How does a protein get a grip on the side of a pair of helices? The site here, on a plasmid stabilization protein from Verrucomicrobiota, mixes aromatic and aliphatic side chains with charges of both signs. A binder has to cover the greasy surface while giving the polar groups something in return for the water they lose.

Our target: MKPYVFHREADEEFLEALRYYARISPELGGRFYDEMEKLLGDVRKAPLRYRVIRQPVRRHLSEIFPYALFYVDRPEDVWVLAVAHFRRKPLYWTHRLG

Our starting binder, a nanobody: QVQLVESGGGLVQAGGSLTLSCVASGRTSGIVAMGWFRQAPGKEREFVAAIRLLTGNTNYADSVKGRFTISRDDAKNTVYLQMNSLKPEETAVYYCAAARSVDNVSFTERYDYWGQGTQVTVSS

Predicted structure:
């Protein structure tokens, strides 16, 4: 599968979300982790499949948690810019491109 | 129910390089971070490096930054520690550890599983 890299702030967002669900229950935390791994796998297998939100950034939505992966398909890797809750302000991650 | 097996330790001269490996087996689902600690005789076990397995984010002790690199395989059940420019004071038993939590990966108490350790000896 295509290599990937997380932006530091995307890593922090993943960590915060995982803590939130794990505090509710270890099982729910595990399900969130598995879902994020699934979304990442989907993107790695088909980086161009998911909707372009704002060139060059694409979004892949979870069907079971209110979260999405925002990413860029680069020649060498998939760059994960954000692990974003649906209620976050649109385009809040744009500074990460710079 | 998770077993961690280190390999790659040994004797190396100062300025040399060594690569440690750690393979996790058993019920490895739920392991979210892996790391390396070391313990010299008469000292407390100290943090060396850690990696969050899904995101690949790494953390290093200040004493090893720029010289050591932690990485993982694509299957996320093996981690490596590439150690370059080794110093005699880095002689220690190096332990692999695995955690079900990503919090405070530099603290020993956050790790749920430990290997038996591999000796690294750096001669002057």

Residues are numbered sequentially along each chain, without an antibody numbering scheme. Everything here is computed: the structures are models, and each outcome comes from a prediction rather than an assay.

At the start, the binder's CDR2 loop lies against target Phe6, Asp11, Phe14 and Tyr33, while CDR3 meets target Leu15, Leu18 and Arg19. CDR1 and the framework also make contact. Each variant is built on the incumbent, the best design so far, and compared with it. All substitutions are in the binder.

## Variant 1: all three loops

The affinity verdict on Val32→Tyr, Thr55→Gln, Asn57→Ser and Arg110→Glu is a predicted improvement over the starting design. In CDR1, valine rests only on target Tyr33, whereas tyrosine also reaches target Leu18 and hydrogen bonds to the backbone of target Gly30. In CDR2, Gln55 keeps threonine's contacts, including a hydrogen bond to target Asp11, and Ser57 turns a simple contact with that carboxylate into another hydrogen bond. Position 110 stays clear of the target. The added polar pairings plausibly help, though we cannot divide the credit. All four substitutions carry forward.

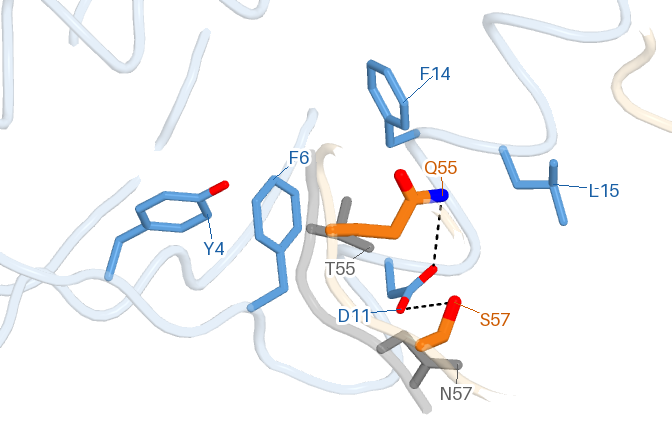
Thr55→Gln and Asn57→Ser near target Phe6, Asp11 and Phe14, with old side chains gray, new ones orange and target residues blue. Each close-up shows one of several predicted models, with close polar atoms joined by dashes; only those that persist from model to model count as bonds in the text.

## Variant 2: positions 52 and 102

With Arg52→Phe and Val102→Tyr, the binder is expected to bind far less tightly. Phe52 keeps arginine's contact with target Leu15 and removes a positive charge near target Arg19. In CDR3, Tyr102 adds target Ala22 to valine's partners, Leu18 and Arg19. That sounds attractive, but binder Tyr32 loses its hydrogen bond, so perhaps the new rings shift the fit. The incumbent stays.

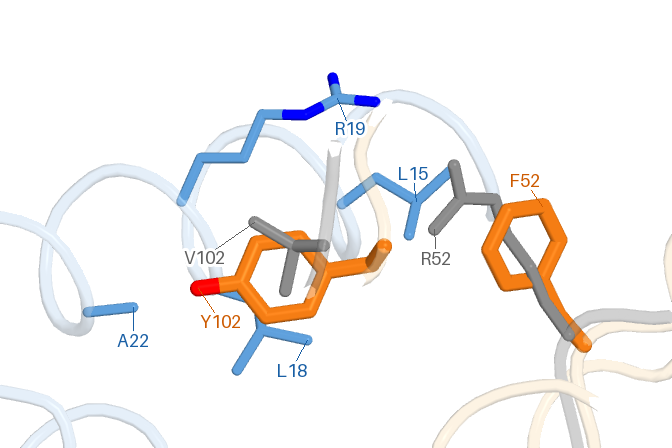
Val102→Tyr and Arg52→Phe beside target Leu15, Leu18, Arg19 and Ala22.

## Variant 3: CDR1 and CDR2

Following Ile31→Lys, Tyr32→Phe, Leu53→Phe and Leu54→Asp, predicted binding is much weaker. The model cannot place this variant reliably, so we reason from the incumbent. There, Ile31 and Leu53 only graze the target, but Leu54 nestles against target Phe14, Tyr33 and Glu37. Aspartate would put a charge among those rings, beside another acid, and Phe32 lacks a hydroxyl to offer the target's backbone. Either could hurt, and we keep none of the four.

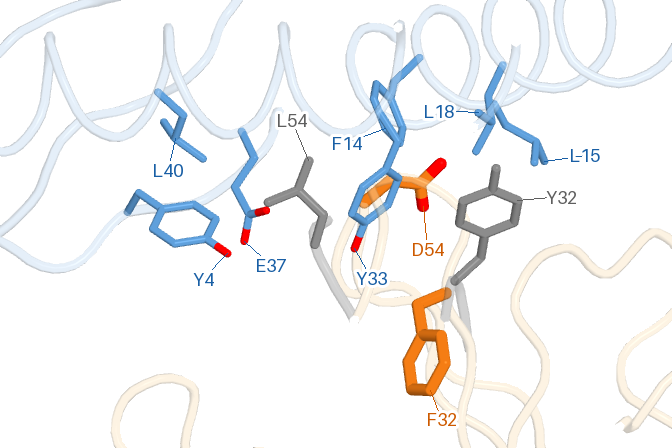
Leu54→Asp and Tyr32→Phe, laid onto the earlier design's pose, with target Phe14, Leu18, Tyr33 and Glu37.

## Variant 4: positions 99 and 104

For Ala99→Ser with Asn104→Gly, the affinity forecast is an improvement over the incumbent. Neither CDR3 position holds a steady contact with the target, before or after. Elsewhere, framework Lys76 gains a salt bridge to target Glu37, and binder Val102 reaches target Ala22. A change in loop conformation might be responsible, but that is an inference. Both substitutions join the incumbent.

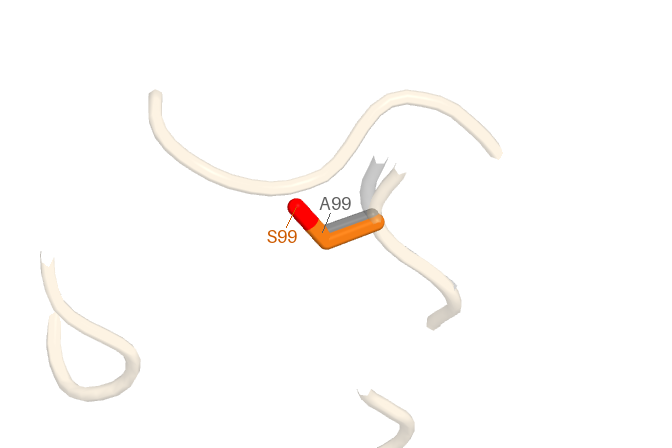
Ala99→Ser, with no target residue close enough to be drawn.

## Variant 5: position 53

With Leu53→Gly alone, we expect the binder to hold far less tightly. Leucine merely brushes target Tyr4 and Tyr33, and glycine still brushes Tyr33, so look at the neighbours. Binder Arg52 leaves target Leu15, and binder Gln55 leaves target Phe14. Binder Leu54 loses its backbone hydrogen bond to target Tyr33, although it picks up target Phe6 and Met36. Leu53 probably supports the shape of CDR2, which a flexible glycine would relax. Leucine stays.

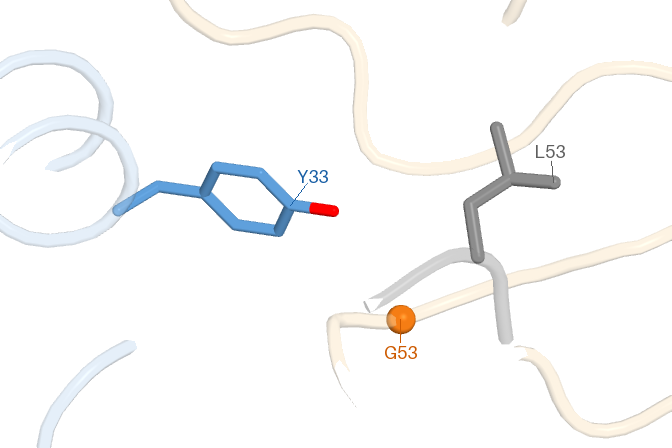
Leu53→Gly next to target Tyr33.

## Variant 6: position 106

Following Ser106→Asp, the binder is predicted to bind more strongly. Neither side chain makes a lasting contact with the target. Nearby in CDR3, however, Asp103 forms a salt bridge with target Arg19, while Val102 gives up its backbone hydrogen bond to that arginine and its contact with target Ala22. The extra negative charge may suit a loop facing an arginine, though the effect looks indirect. This becomes the incumbent.

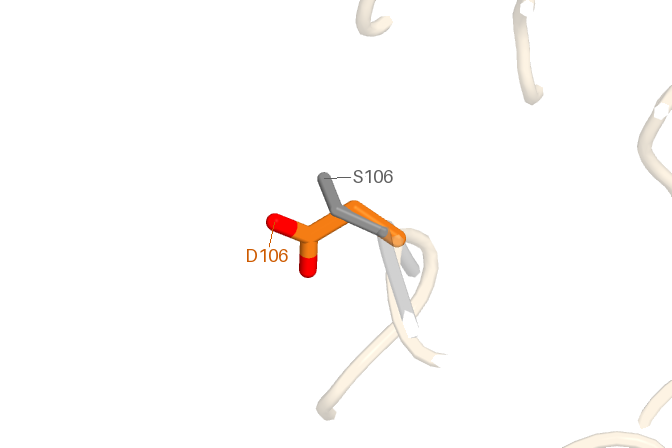
Ser106→Asp, with no target residue within drawing range.

## Variant 7: position 32

The affinity call for Tyr32→Ile is a predicted decline from the incumbent. Isoleucine still touches target Tyr33, but loses target Leu18 and the hydrogen bond to target Gly30, leaving it much like the original valine. Binder Lys76 also loses its salt bridge. This lone substitution suggests that tyrosine's reach and hydroxyl matter beyond simple greasiness. We keep Tyr32.

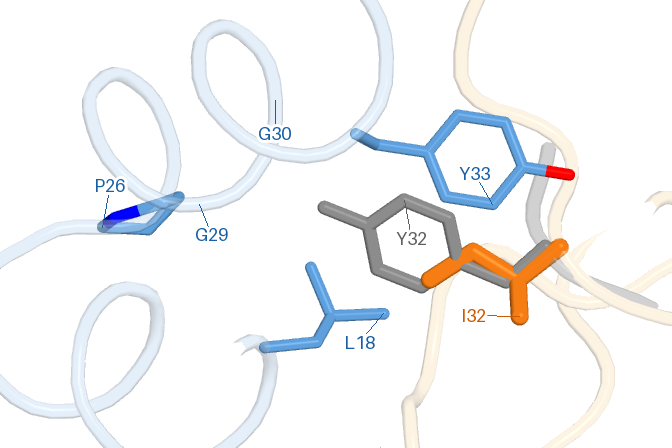
Tyr32→Ile beside target Leu18, Gly30 and Tyr33.

## Variant 8: position 52

With Arg52→Val, binding is expected to be far weaker. In the incumbent, arginine lies against target Leu15; with valine, no dependable complex emerges. A short, branched side chain may fail to span the gap, but that modest contact hardly explains so large a loss. Arg52 remains.

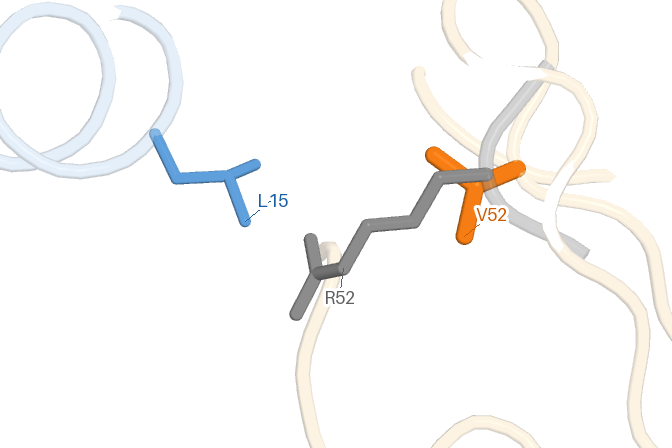
Arg52→Val near target Leu15.

## Variant 9: positions 31, 53, 54 and 103

Following Ile31→Leu, Leu53→Phe, Leu54→Gln and Asp103→Pro, the binder is predicted to bind much more weakly. Its placement is uncertain, so we have no new contacts to read. Glutamine would bring a polar amide to leucine's largely aromatic surroundings, and proline cannot replace aspartate's salt bridge to target Arg19. Both are suspects, neither is isolated, and the incumbent stands.

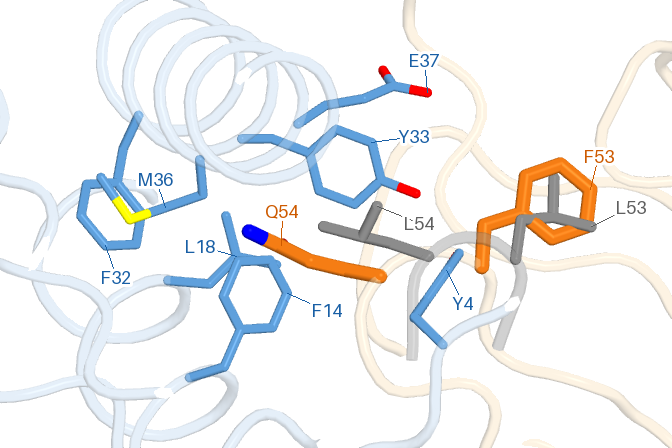
Leu54→Gln and Leu53→Phe, laid onto the earlier design's pose, with target Tyr4, Phe14, Tyr33 and Glu37.

## Variant 10: CDR2 and CDR3

For Leu53→Phe, Leu54→Phe, Val102→Pro and Asp103→Leu, the affinity forecast is a steep decline. Phe53 remains marginal, while Phe54 keeps leucine's contacts and extends to target Phe6, Met36 and Leu40. But Pro102 lets go of target Arg19, and Leu103 touches that arginine without pairing its charge. Binder Tyr32 and Arg72 lose their hydrogen bonds to target Gly30 and Tyr4, and binder Asp74 loses its salt bridge to target Arg44. The wider hydrophobic contact apparently cannot pay for this, and nothing carries forward.

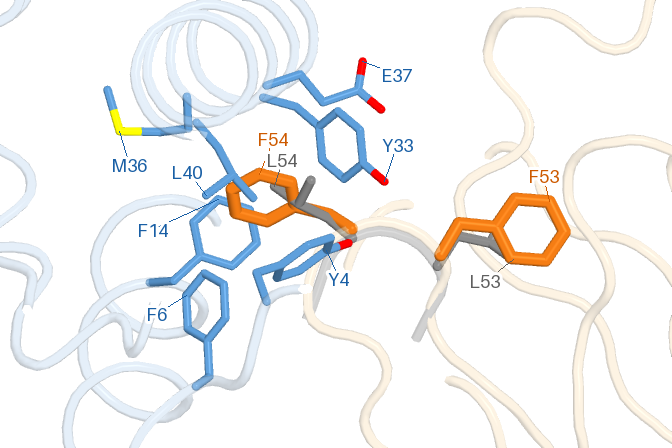
Leu54→Phe and Leu53→Phe among target Phe6, Phe14, Tyr33, Met36 and Leu40.

## Variant 11: positions 32, 52, 55 and 102

With Tyr32→Lys, Arg52→Val, Gln55→Tyr and Val102→Tyr, the binder is expected to bind far less tightly. The model settles on no trustworthy arrangement. Tyr55 replaces a residue that fits against target Phe6 and Phe14 while hydrogen bonding to target Asp11, and a ring might crowd that spot. Yet Val52 is very costly by itself, so we learn little about the others. The incumbent is unchanged.

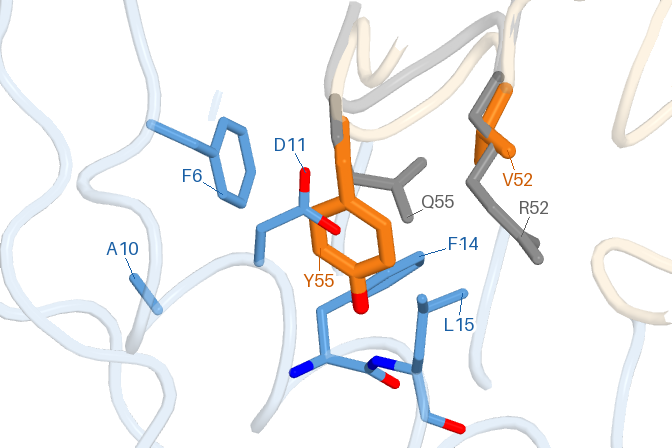
Gln55→Tyr and Arg52→Val, laid onto the earlier design's pose, with target Phe6, Asp11, Phe14 and Leu15.

## Variant 12: positions 32 and 57

Following Tyr32→Arg and Ser57→Gln, modelled binding is much weaker. Again the complex is too uncertain to inspect. Arginine would bring a charge to where tyrosine's ring meets target Leu18 and Tyr33, and glutamine may be too long to copy serine's hydrogen bond to target Asp11. Neither is adopted.

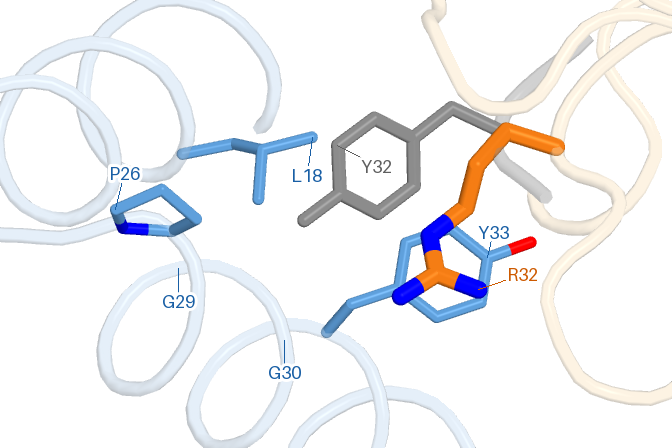
Tyr32→Arg near target Leu18, Gly30 and Tyr33.

## Variant 13: positions 52 and 57

The affinity verdict on Arg52→Phe with Ser57→Lys is a large predicted decline. Phe52 preserves the contact with target Leu15. You might expect Lys57 to pair with target Asp11, but it only leans against it, and serine's hydrogen bond is gone. Binder Lys76 also loses its salt bridge, despite some new contacts elsewhere. Both variants with Phe52 fare badly, which hints that covering Leu15 is not arginine's whole job. The incumbent holds.

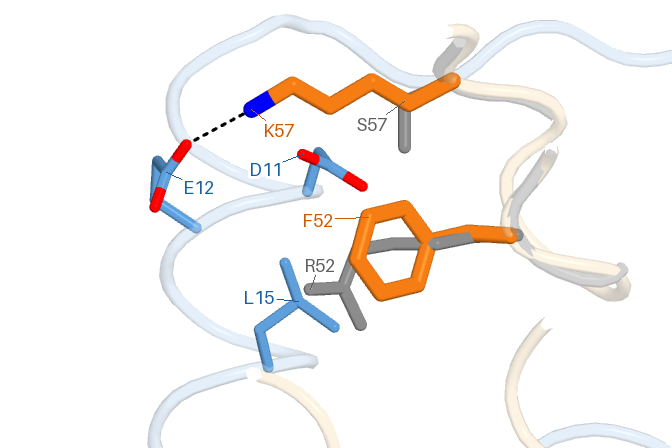
Ser57→Lys and Arg52→Phe beside target Asp11, Glu12 and Leu15.

## Variant 14: positions 32 and 54

With Tyr32→Gln and Leu54→Val, we expect far weaker binding. No convincing placement is found. Glutamine can hydrogen bond but has no ring to lay against target Tyr33, and valine may fall short of target Phe14. Both substitutions plausibly shrink the hydrophobic contact, and we discard them.

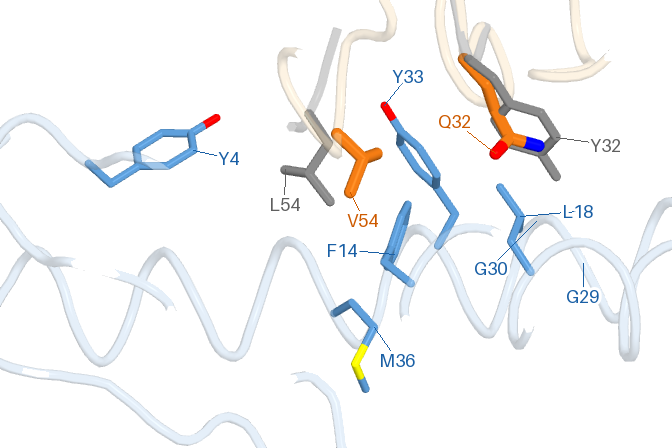
Leu54→Val and Tyr32→Gln, laid onto the earlier design's pose, with target Phe14, Leu18, Gly30 and Tyr33.

## Variant 15: positions 31, 54, 102 and 103

Following Ile31→Leu, Leu54→Phe, Val102→Leu and Asp103→Gln, the binder is predicted to bind much more weakly. Leu31 stays peripheral, and Leu102 adds a backbone hydrogen bond to target Arg19, but neutral Gln103 abandons the salt bridge there. Phe54 again spreads across more surface, this time losing the backbone hydrogen bond to target Tyr33. Binder Tyr32 loses its hydrogen bond too. The polar losses may outweigh the gains, and we stay with the incumbent.

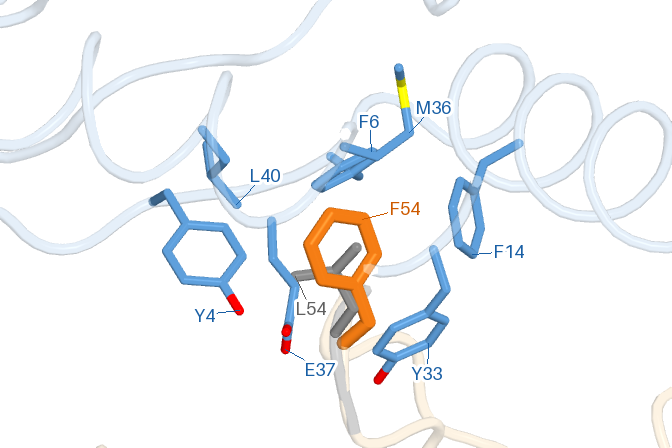
Leu54→Phe among target Tyr4, Phe6, Phe14, Tyr33, Met36 and Leu40.

## Variant 16: CDR1 and CDR2

For Tyr32→Lys with Leu54→Phe, the affinity forecast is a sharp decline. Lys32 keeps target Tyr33 but misses target Leu18 and Gly30. Phe54 makes its broader contacts, again without the backbone hydrogen bond to target Tyr33, and binder Lys76 parts from target Glu37. The ring may push the loops out of register, though Lys32 could account for the loss. Neither is retained.

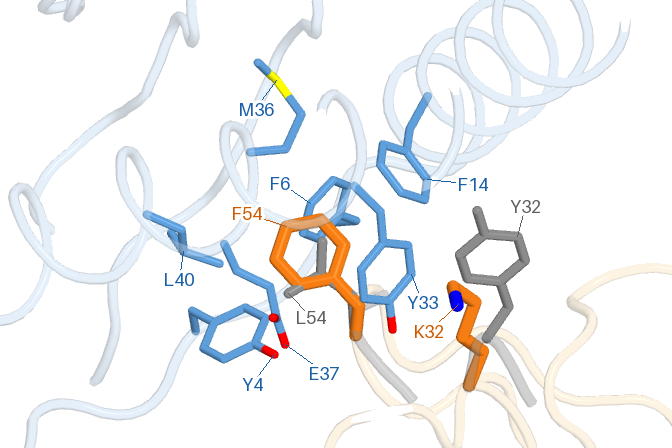
Leu54→Phe and Tyr32→Lys, with target Phe6, Phe14, Tyr33 and Glu37.

## Variant 17: positions 31, 52, 54 and 57

With Ile31→Asp, Arg52→Lys, Leu54→Pro and Ser57→Gly, the binder is expected to bind far less tightly. The model offers no reliable complex. Proline lacks a backbone NH and could disrupt the hydrogen bonds Leu54 makes to target Tyr4 and Tyr33, while glycine has no hydroxyl for target Asp11. In such company, we cannot tell whether lysine could stand in for Arg52. The incumbent remains.

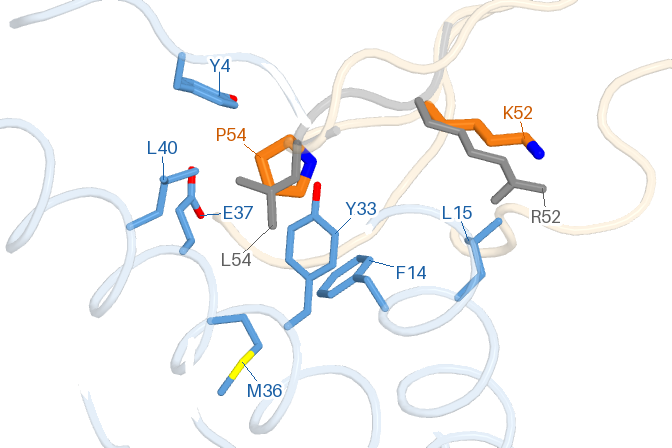
Leu54→Pro and Arg52→Lys, laid onto the earlier design's pose, with target Tyr4, Phe14, Leu15 and Tyr33.

## What this target asks for

The best design is variant 6, which carries Val32→Tyr, Thr55→Gln, Asn57→Ser, Ala99→Ser, Asn104→Gly, Ser106→Asp and Arg110→Glu. Its interface is modelled with confidence, and it is predicted to bind far better than the starting design.

Its sequence: QVQLVESGGGLVQAGGSLTLSCVASGRTSGIYAMGWFRQAPGKEREFVAAIRLLQGSTNYADSVKGRFTISRDDAKNTVYLQMNSLKPEETAVYYCAASRSVDGVDFTEEYDYWGQGTQVTVSS

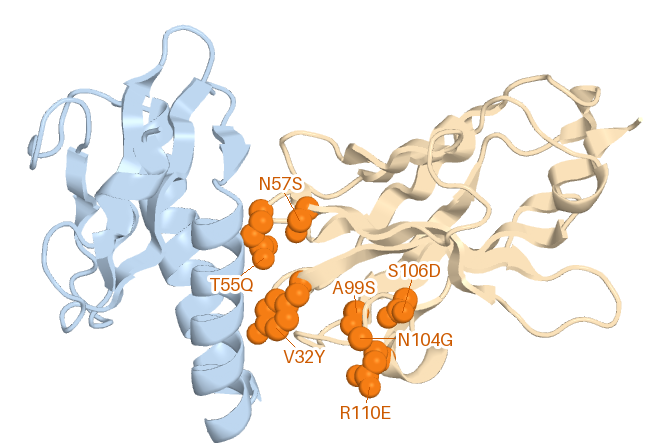
The whole final complex, with the target pale blue, the binder pale orange and the side chains that differ from the start as orange spheres.

The predictions favor a hydrophobic centre held by well-placed polar contacts. At binder position 32, that means tyrosine, whose ring meets target Leu18 and Tyr33 and which hydrogen bonds to target Gly30. In CDR2, they favor Arg52 against target Leu15, Leu53 as a likely support, and Leu54 against target Phe14 and Tyr33, with its backbone bonded to target Tyr4 and Tyr33. Every variant that replaces Leu54 does much worse, although none changes it alone. Neutral hydrogen bond donors, Gln55 and Ser57, suit target Asp11.

In CDR3, the favored design has a small hydrophobic Val102 against target Leu18 and an acidic Asp103 for target Arg19, with Ser99, Gly104 and Asp106 away from the surface. The framework contributes Arg72, Asp74 and Lys76, paired with target Tyr4, Arg44 and Glu37 respectively, though these positions are never varied.

The predictions argue against shortening the side chain at binder position 32 or 52, putting glycine at 53, or trading hydrogen bonds and salt bridges for bulk. On this surface, touching more of the target does not by itself make a better predicted binder.